Side-chain swaps in a nanobody against a stringent starvation protein A homolog

The target was a stringent starvation protein A homolog from Pseudomonadota: MSLPILYSYWRSSASYRVRIALALKGIAYENHPISLINDEQKSTAYLAQNPQGFVPTFITATGEILTQSIAIIEYLEEIQPHPALLPTKAGKAAHCRAIAQIIACDIHPLNNLRVLKKLTRELCISDTAKNEWYAHWIYQGFTAIEALLPTILTDGPMSMGDTPGYLECFLIPQIYNAKRFNLDLSPYPILTQLYTVALNHSAIQAAHPDKQSDCPPK

The starting binder was a nanobody: QVQLQESGGGLVQAGGSLTLSCAVSGLTFSDYNMGWFRQAPGKEREFVAAIIAVGNPTYYTDSVKGRFTISRDNAKNTVFLQMNSLKPEDTAVYYCAALRARPGTSLVDPDDYDYWGQGTQVTVSS

Backbone model:
């Protein structure tokens, strides 16, 4: 069998989610960069694979074309149940998914580059207003996540005890973005501690944007 | 109208090589994933190889990996299958196929492909 393929951009939050999941599963893959700076996601061939024109697009080991980071990660969990990304108790698994959905549904879609460009270029808001928009949605979501994390972090510092899981696939990229925007995360000590611990895990390190072939040299 | 036309088949001894070509007209070639399938007598059509339009990554079935190479030339609207180290088990009619990719389709599922060539016979003698 050929390796599965991930069409990704190194700084894309949604691409980072899938890279973490692949690394946690120990699944080797070919990375094919799609430059969002050069609008490669808008080519007719790419739009055929991914009509939304987003990264990532994942082509499975059997050649199926999958889009949307949630759908891709759920597919990976289904085809390779071990190591598990979710707890076996249904209620705890639902809580992990709820935090992931706060990020994927209520933070990231409002703060994605395409939305920020619409706000500044077409709706003509100031850079100050754009930065306040970006911070607002992260703070709203992180306040809820901080309150929810203690009910999940009962068996260790991360959602799967001593290892990251489904929750971290979404949370780590969002915290990375918040730090890149110099947001003050001091109100969120539980979330910050989780981030610090997770960054020491080899899967999180391997998936890190700085390790990707399309990351510019420093 | 879309046409796919395979060429390069024939009789070859085990251990030999052949290059198949497939000339494609009537579509925007650079937007299509291209595949090769084969069908031996009395068997179902099976996936051999595919090359994906975006960035030209390649897929192979396990039995041909390392021996066969798929490539494409978008300027000539042509896809190729270089077959090396041929075995009698490779004897089949080889078909070129085109897939306008979309979510939910599979490179290995012949039912997902939009257009097919007429096939070219490859016979590998022992």
């Amino acid at each position: 069998m050929s390796l599965p393929i991930l069409y990704s951009y190194w700084r894309s939050s949604a691409s980072y989610r899938v890279r973490i999941a692949l690394a946690l599963k120990g699944i080797a893959y070919e990375n094919h960069p799609i430059s969002l700076i050069n609008d490669e996601q808008k080519s007719t061939a790419y739009l055929a694979q991914n009509p939304q024109g987003f990264v990532p697009t994942f082509i499975t080991a059997t050649g199926e074309i999958l889009t949307q980071s949630i759908a891709i990660i759920e597919y990976l969990e289904e085809i390779q149940p071990h190591p598990a990304l979710l707890p076996t108790k249904a209620g705890k698994a639902a809580h992990c998914r709820a935090i992931a959905q706060i990020i994927a549904c209520d933070i990231h879609p409002l703060n994605n580059l395409r939305v920020l460009k619409k706000l500044t270029r077409e709706l003509c808001i100031s850079d100050t207003a754009k930065n306040e928009w970006y911070a607002h949605w992260i703070y709203q979501g992180f306040t809820a996540i901080e309150a929810l994390l203690p009910t999940i972090l009962t068996d260790g510092p991360m959602s799967m005890g001593d290892t990251p899981g489904y929750l971290e696939c979404f949370l780590i990229p969002q915290i990375y973005n918040a730090k890149r925007f110099n947001l003050d995360l001091s109100p969120y000590p539980i979330l910050t501690q989780l981030y610090t611990v997770a960054l020491n895990h080899s899967a999180i390190q391997a998936a890190h944007p700085d390790k990707q072939s399309d990351c510019p040299p420093k | 109208q879309v046409q796919l036309q395979e060429s390069g088949g024939g009789l070859v001894q085990a251990g030999g090589s052949l290059t198949l070509s497939c000339a494609v007209s009537g579509l925007t070639f650079s937007d299509y994933n291209m595949g090769w399938f084969r069908q031996a007598p009395g068997k179902e059509r099976e996936f051999v190889a595919a090359i994906i339009a975006v960035g030209n990554p390649t897929y192979y079935t396990d039995s041909v990996k390392g021996r066969f190479t798929i490539s494409r030339d978008n300027a000539k609207n042509t896809v190729f299958l270089q077959m090396n180290s041929l075995k009698p088990e490779d004897t089949a009619v080889y078909y070129c196929a085109a897939l306008r990719a979309r979510p939910g389709t599979s490179l290995v599922d012949p039912d997902d492909y939009d257009y097919w060539g007429q096939g070219t016979q490859v016979t590998v003698s022992s």

Residues are numbered sequentially along each chain, not by an antibody scheme. All structures were computer models, and effects on binding were predicted from them rather than measured.

The site combined a target helix, running through Thr44 and Gln49, with nearby strands and loops. The binder's CDR1 met the helix through Asp31. In CDR2, Val54 lay against target Tyr7 and the helix, while Ile52, Pro57 and Tyr59 covered a hydrophobic patch around target Ile5 and Ile59. CDR3 formed backbone hydrogen bonds with target Gly63 and Ile65.

Variant 1. With Val54Tyr and Ala101Lys, the nanobody was predicted to bind far worse than the starting design. Val54 had nestled among target Tyr7, Ala45, Tyr46 and Gln49, while Ala101 only grazed the target. A tyrosine ring may have crowded the valine's niche, but the variant could not be placed reliably enough to tell.

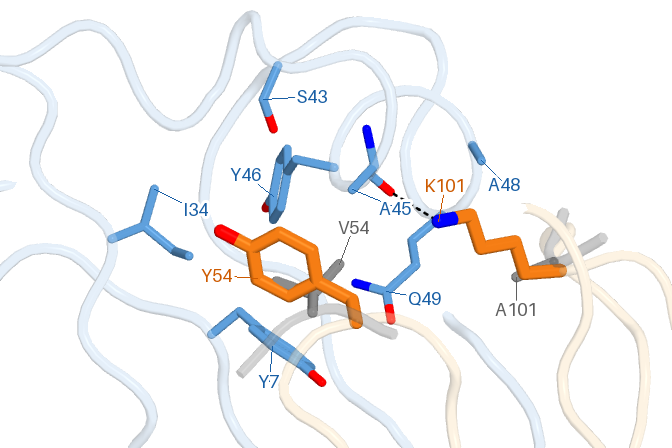
Val54Tyr and Ala101Lys near target Tyr7, Tyr46 and Gln49, with old side chains in gray, new ones in orange and target residues in blue. These views use one predicted model apiece and draw its polar contacts as dashes; the discussion ignores those that don't recur across predictions.

Variant 2. Val54Asn and Gly55Tyr made a much poorer predicted binder than the start. No dependable model of the complex emerged. Asparagine may have been too polar for the target's Tyr7 and Tyr46 rings, or tyrosine too bulky where Gly55 had just brushed target His32.

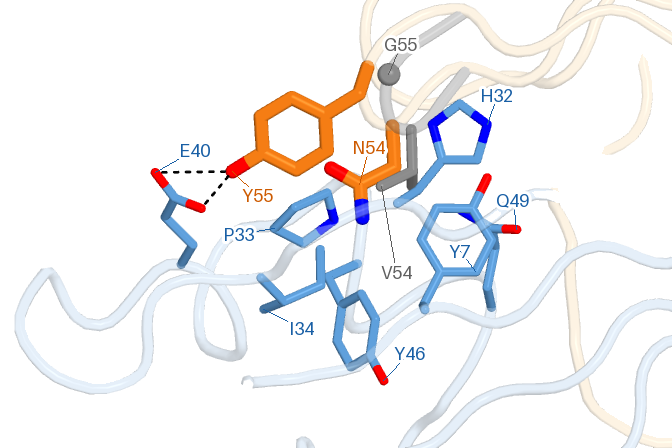
Val54Asn and Gly55Tyr beside target Tyr7, His32 and Tyr46.

Variant 3. Gly55Asn and Arg102Gly raised predicted affinity, and this variant became the running best. Unlike the glycine, Asn55 rested against target His32 and hydrogen-bonded to the backbone of target Pro33, a job suited to a small amide. Binder position 102 made little contact as either arginine or glycine. The contacts pointed to Asn55, although the swaps were not tested apart.

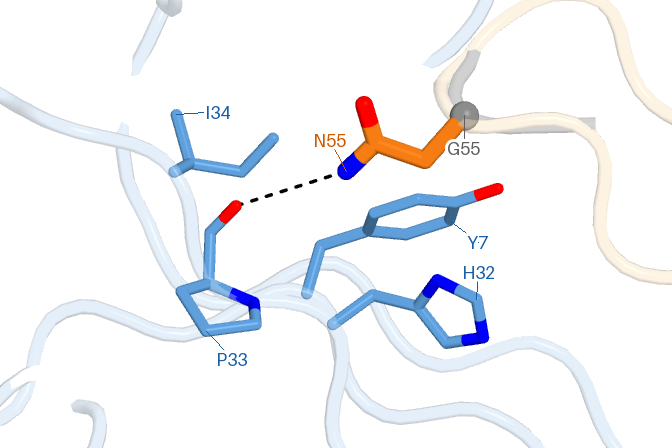
Gly55Asn beside target His32 and Pro33.

Variant 4. Tyr59Asn and Thr105Leu left the modelled interaction far weaker than in the running best. Binder Tyr59 had spread across target Ser2, Ile5, Ile59 and the loop around Ala61, hydrogen-bonding to the backbone of target Ile59 and Thr60. Asn59 scarcely reached target Ser2 and Ala61. Binder position 105 made only light contact in both models, so losing the aromatic ring was the likelier cause.

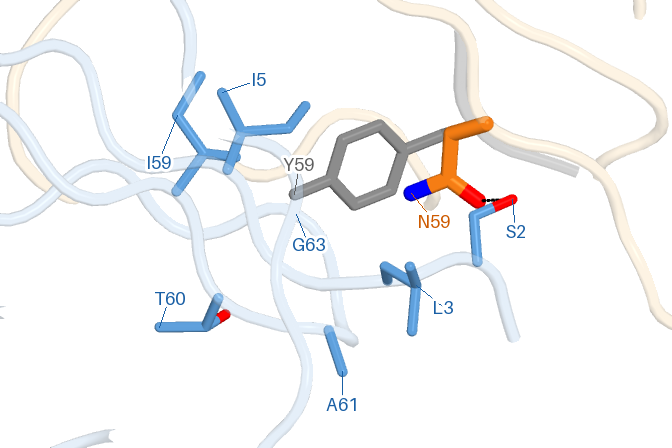
Tyr59Asn among target Ser2, Ile5, Ile59 and Thr60.

Variant 5. A design carrying Pro57Gln and Thr105Met was expected to be a much weaker binder. Pro57 had sat against target Ile5 and His32, and its rigid ring may also have shaped CDR2, whereas Thr105 had only skimmed the target. The variant's placement was too uncertain to reveal new contacts.

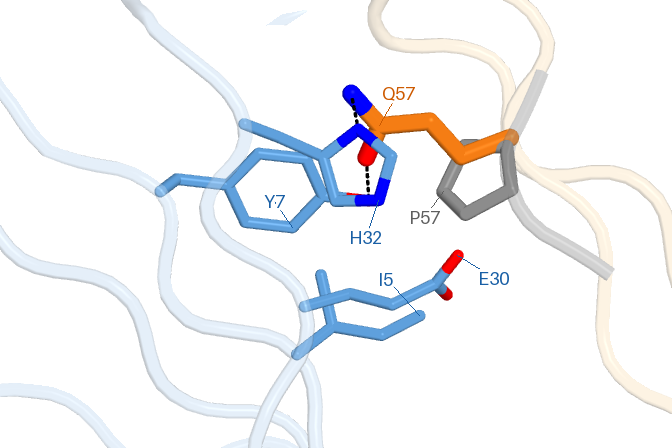
Pro57Gln near target Ile5 and His32.

Variant 6. Ile52Val with Leu107Ile gave a better predicted binder, and both swaps joined the running best. Val52 still touched target Ile59, and Ile107 preserved the packing and backbone hydrogen bond with target Gly63. Elsewhere, binder Asp31 gained a hydrogen bond to the backbone of target Ala45, and binder Ser106 settled against target Glu64. Subtly reshaping these hydrophobic side chains may have improved the overall fit.

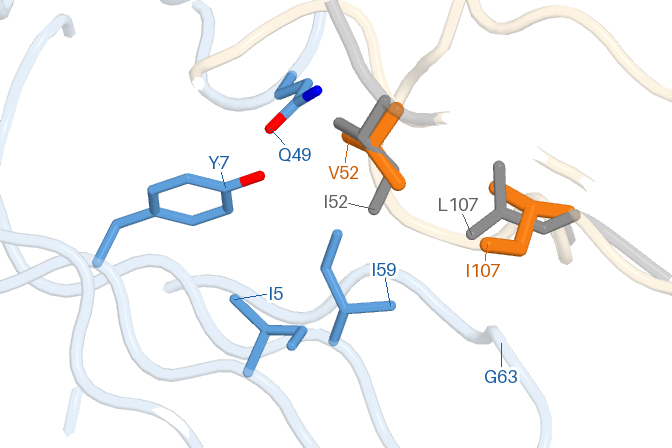
Ile52Val and Leu107Ile with target Ile59 and Gly63.

Variant 7. After Val54Phe and Ala101Ile, predicted affinity fell far below that of the new running best. Phe54 kept the backbone hydrogen bond to target Tyr7 and reached target Ile34, but both swapped positions stopped packing against target Gln49. Binder Asn55 also left target His32, and binder Gly104 lost its backbone bond to target Ile65. The added bulk plausibly displaced both loops.

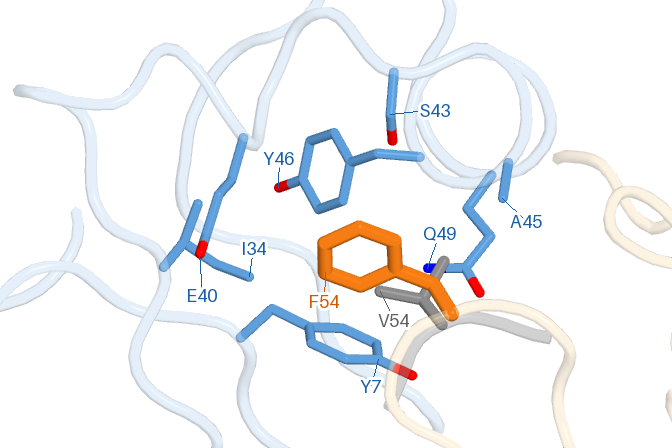
Val54Phe among target Tyr7, Ile34, Tyr46 and Gln49.

Variant 8. The combination of Arg100Ala, Pro103Ala and the reversion Ile107Leu was predicted to bind worse. Arg100 had leaned on target Ala48 and Pro103 on target Pro51, and the alanines did neither. Leu107 retained the contacts with target Gly63. New hydrogen bonds appeared, including a backbone link from binder Ala103 to target Gln49, but apparently did not make up for the lost packing or the reversion.

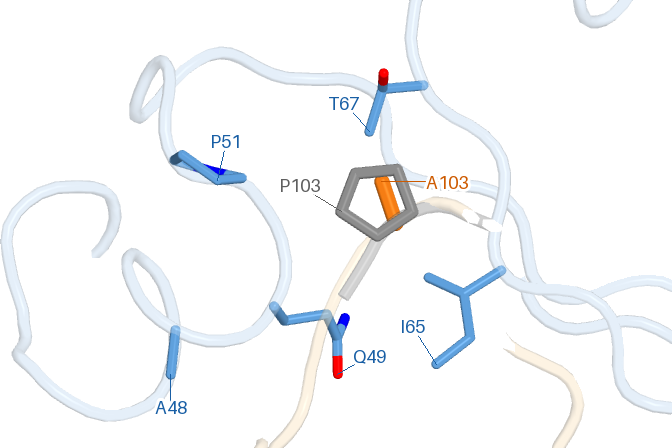
Pro103Ala near target Gln49 and Pro51.

Variant 9. Asp31Asn and Thr105Asn weakened the modelled interaction. Asn31 kept the hydrogen bonds to target Thr44 and Ala45, and Asn105 kept the backbone bond to target Ile65. Removing the aspartate's charge may have mattered, but the contacts did not explain the decline.

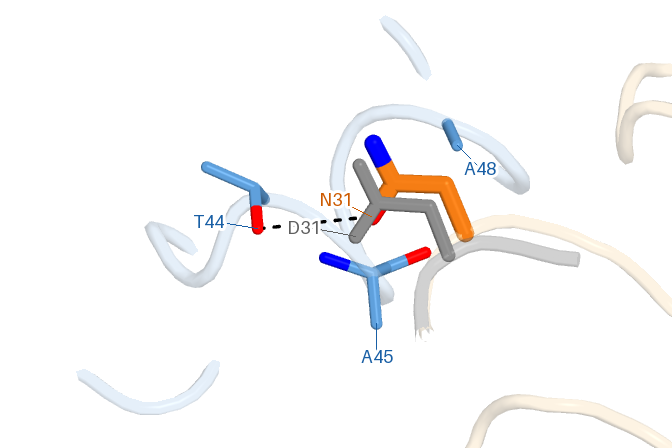
Asp31Asn beside target Thr44 and Ala45.

Variant 10. With Arg100Gln and Val108Thr, predicted affinity was essentially unchanged, and neither swap was kept. Glutamine, also fairly long, rested on target Ala48 as arginine had. Thr108 traded valine's packing against target Thr62 for a hydrogen bond to that residue's backbone, while binder Gly104 lost its bond to target Ile65. Gains and losses may have cancelled.

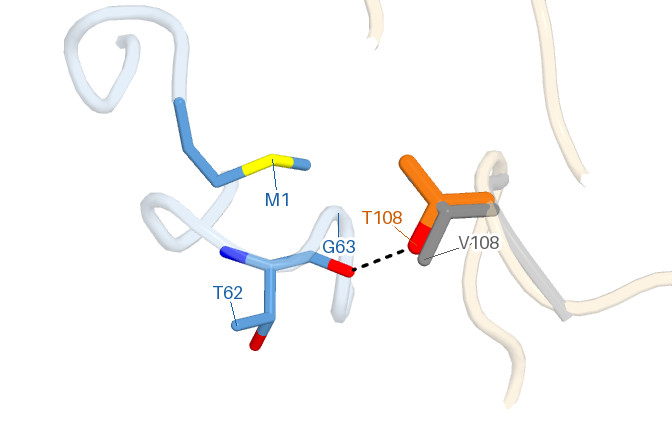
Val108Thr next to target Thr62.

Variant 11. Arg100Gly and Gly102Asp produced a far poorer predicted binder. Gly100 gave up the contact with target Ala48, and Asp102, like the glycine before it, hardly met the target. Lost packing, a looser CDR3 or an unpartnered negative charge could each have contributed.

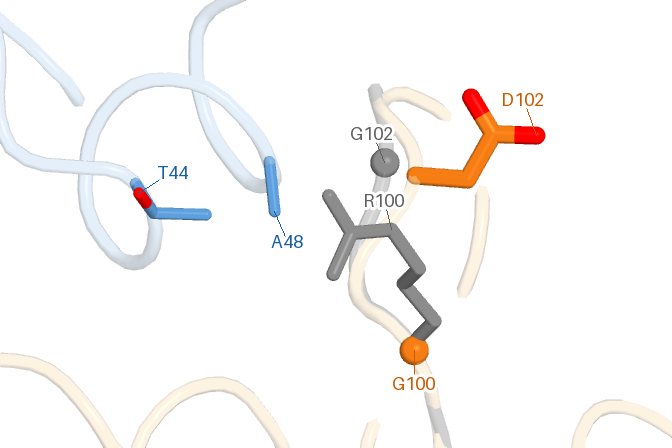
Arg100Gly and Gly102Asp near target Thr44 and Ala48.

Variant 12. Ala101Gly, Thr105Ser and Val108Thr strengthened the modelled interaction, and all three entered the running best. Ser105 maintained the backbone bond to target Ile65, and Thr108 again bonded to the backbone of target Thr62. Binder positions 54 and 101 ceased to pack against target Gln49, but the backbones of binder Arg100 and Gly102 gained hydrogen bonds to target Gln49 and Ala48, respectively. Smaller side chains may have let CDR3 settle along the helix, though no single swap could be credited.

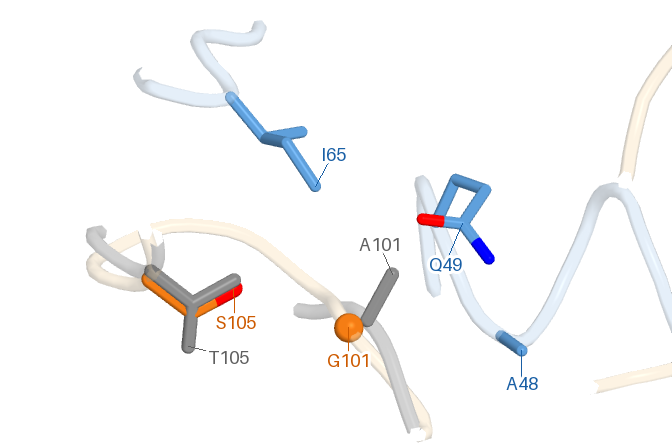
Ala101Gly and Thr105Ser with target Ala48, Gln49 and Ile65.

Variant 13. Adding Val54Met and Gly104Tyr to this running best lowered predicted affinity. Met54 kept the valine's contacts and extended to target Ile34, while Tyr104, like glycine, merely grazed target Ile65. Binder Asn55 lost target His32, and binder Arg100 lost its bond to target Gln49. As with phenylalanine, a longer residue at binder position 54 may have dislodged its neighbor.

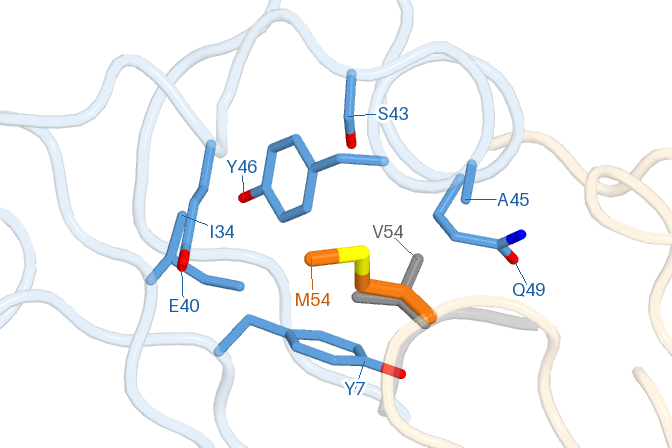
Val54Met among target Tyr7, Ile34 and Tyr46.

Variant 14. With Asp31Tyr, Asn55Ile and Ser105Pro, the design was expected to be a far weaker binder. Ile55 added contacts with target Tyr7 and Ile34, and Tyr31 reached target Ala48 but forfeited the hydrogen bonds to target Thr44 and Ala45. Pro105, which has no backbone NH, lost the bond to target Ile65. Binder Arg100 also lost its hold on the target helix. Extra hydrophobic contact seemed a poor exchange for these polar links.

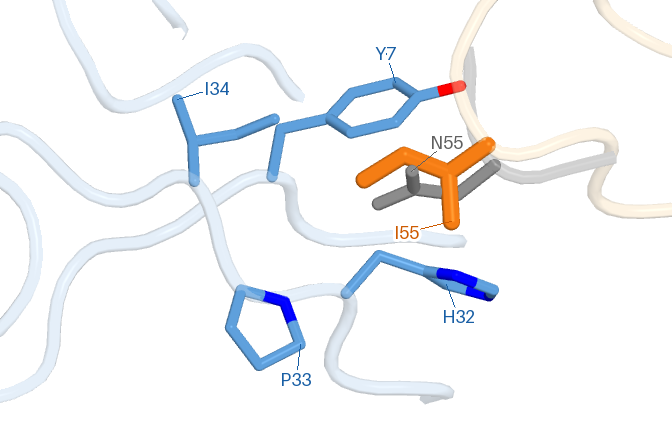
Asn55Ile beside target Tyr7, His32 and Ile34.

Variant 15. Predicted affinity fell steeply with Val52Arg and Val54Leu. Val52 had touched target Ile59, and Val54 had fitted between target Tyr7 and the helix. Arginine would bring bulk and charge to a hydrophobic patch, and leucine might crowd its niche, but without a trustworthy model these remained inferences.

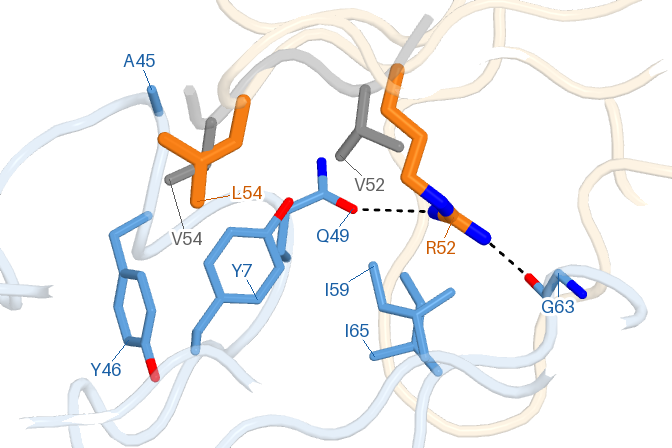
Val52Arg and Val54Leu near target Tyr7, Tyr46 and Ile59.

The best design overall was variant 12, which was predicted to bind far better than the start. It carried Ile52Val, Gly55Asn, Ala101Gly, Arg102Gly, Thr105Ser, Leu107Ile and Val108Thr.

Its sequence was: QVQLQESGGGLVQAGGSLTLSCAVSGLTFSDYNMGWFRQAPGKEREFVAAIVAVNNPTYYTDSVKGRFTISRDNAKNTVFLQMNSLKPEDTAVYYCAALRGGPGSSITDPDDYDYWGQGTQVTVSS

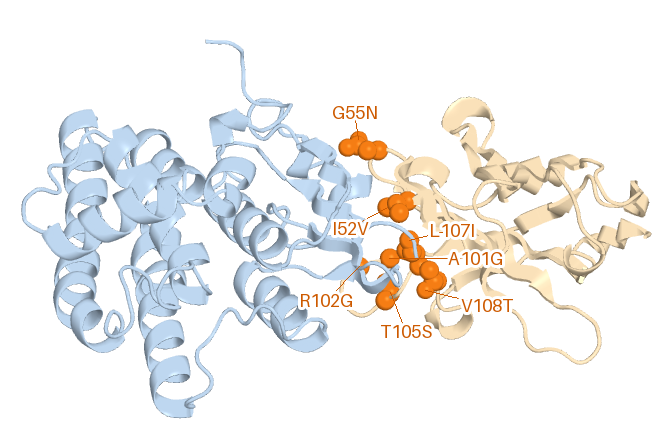
The final complex, with the target in pale blue, the binder in pale orange and side chains that differ from the start as orange spheres.

Against this target, the predictions favored a closely fitted CDR2. Compact hydrophobic residues at binder positions 52 and 54 suited target Ile59 and Tyr7, with a small amide at binder 55 beside target His32. The binder's Pro57 and aromatic Tyr59 covered the surface around target Ile5. Along the target helix, the models preferred binder Asp31 and a long side chain at binder 100. For the rest of CDR3, they favored glycines at 101 and 102, proline at 103, small hydroxyl residues at 105 and 108, and isoleucine at 107, with backbone hydrogen bonds to target Ala48, Gly63 and Ile65.

Because swaps always came in groups, these preferences were inferences. With that caution, the predictions argued against a larger or polar residue at binder position 54, a bulky charged one at 52, removing the rings at 57 and 59, stripping the side chain from 100, and gaining hydrophobic contact at the cost of existing hydrogen bonds.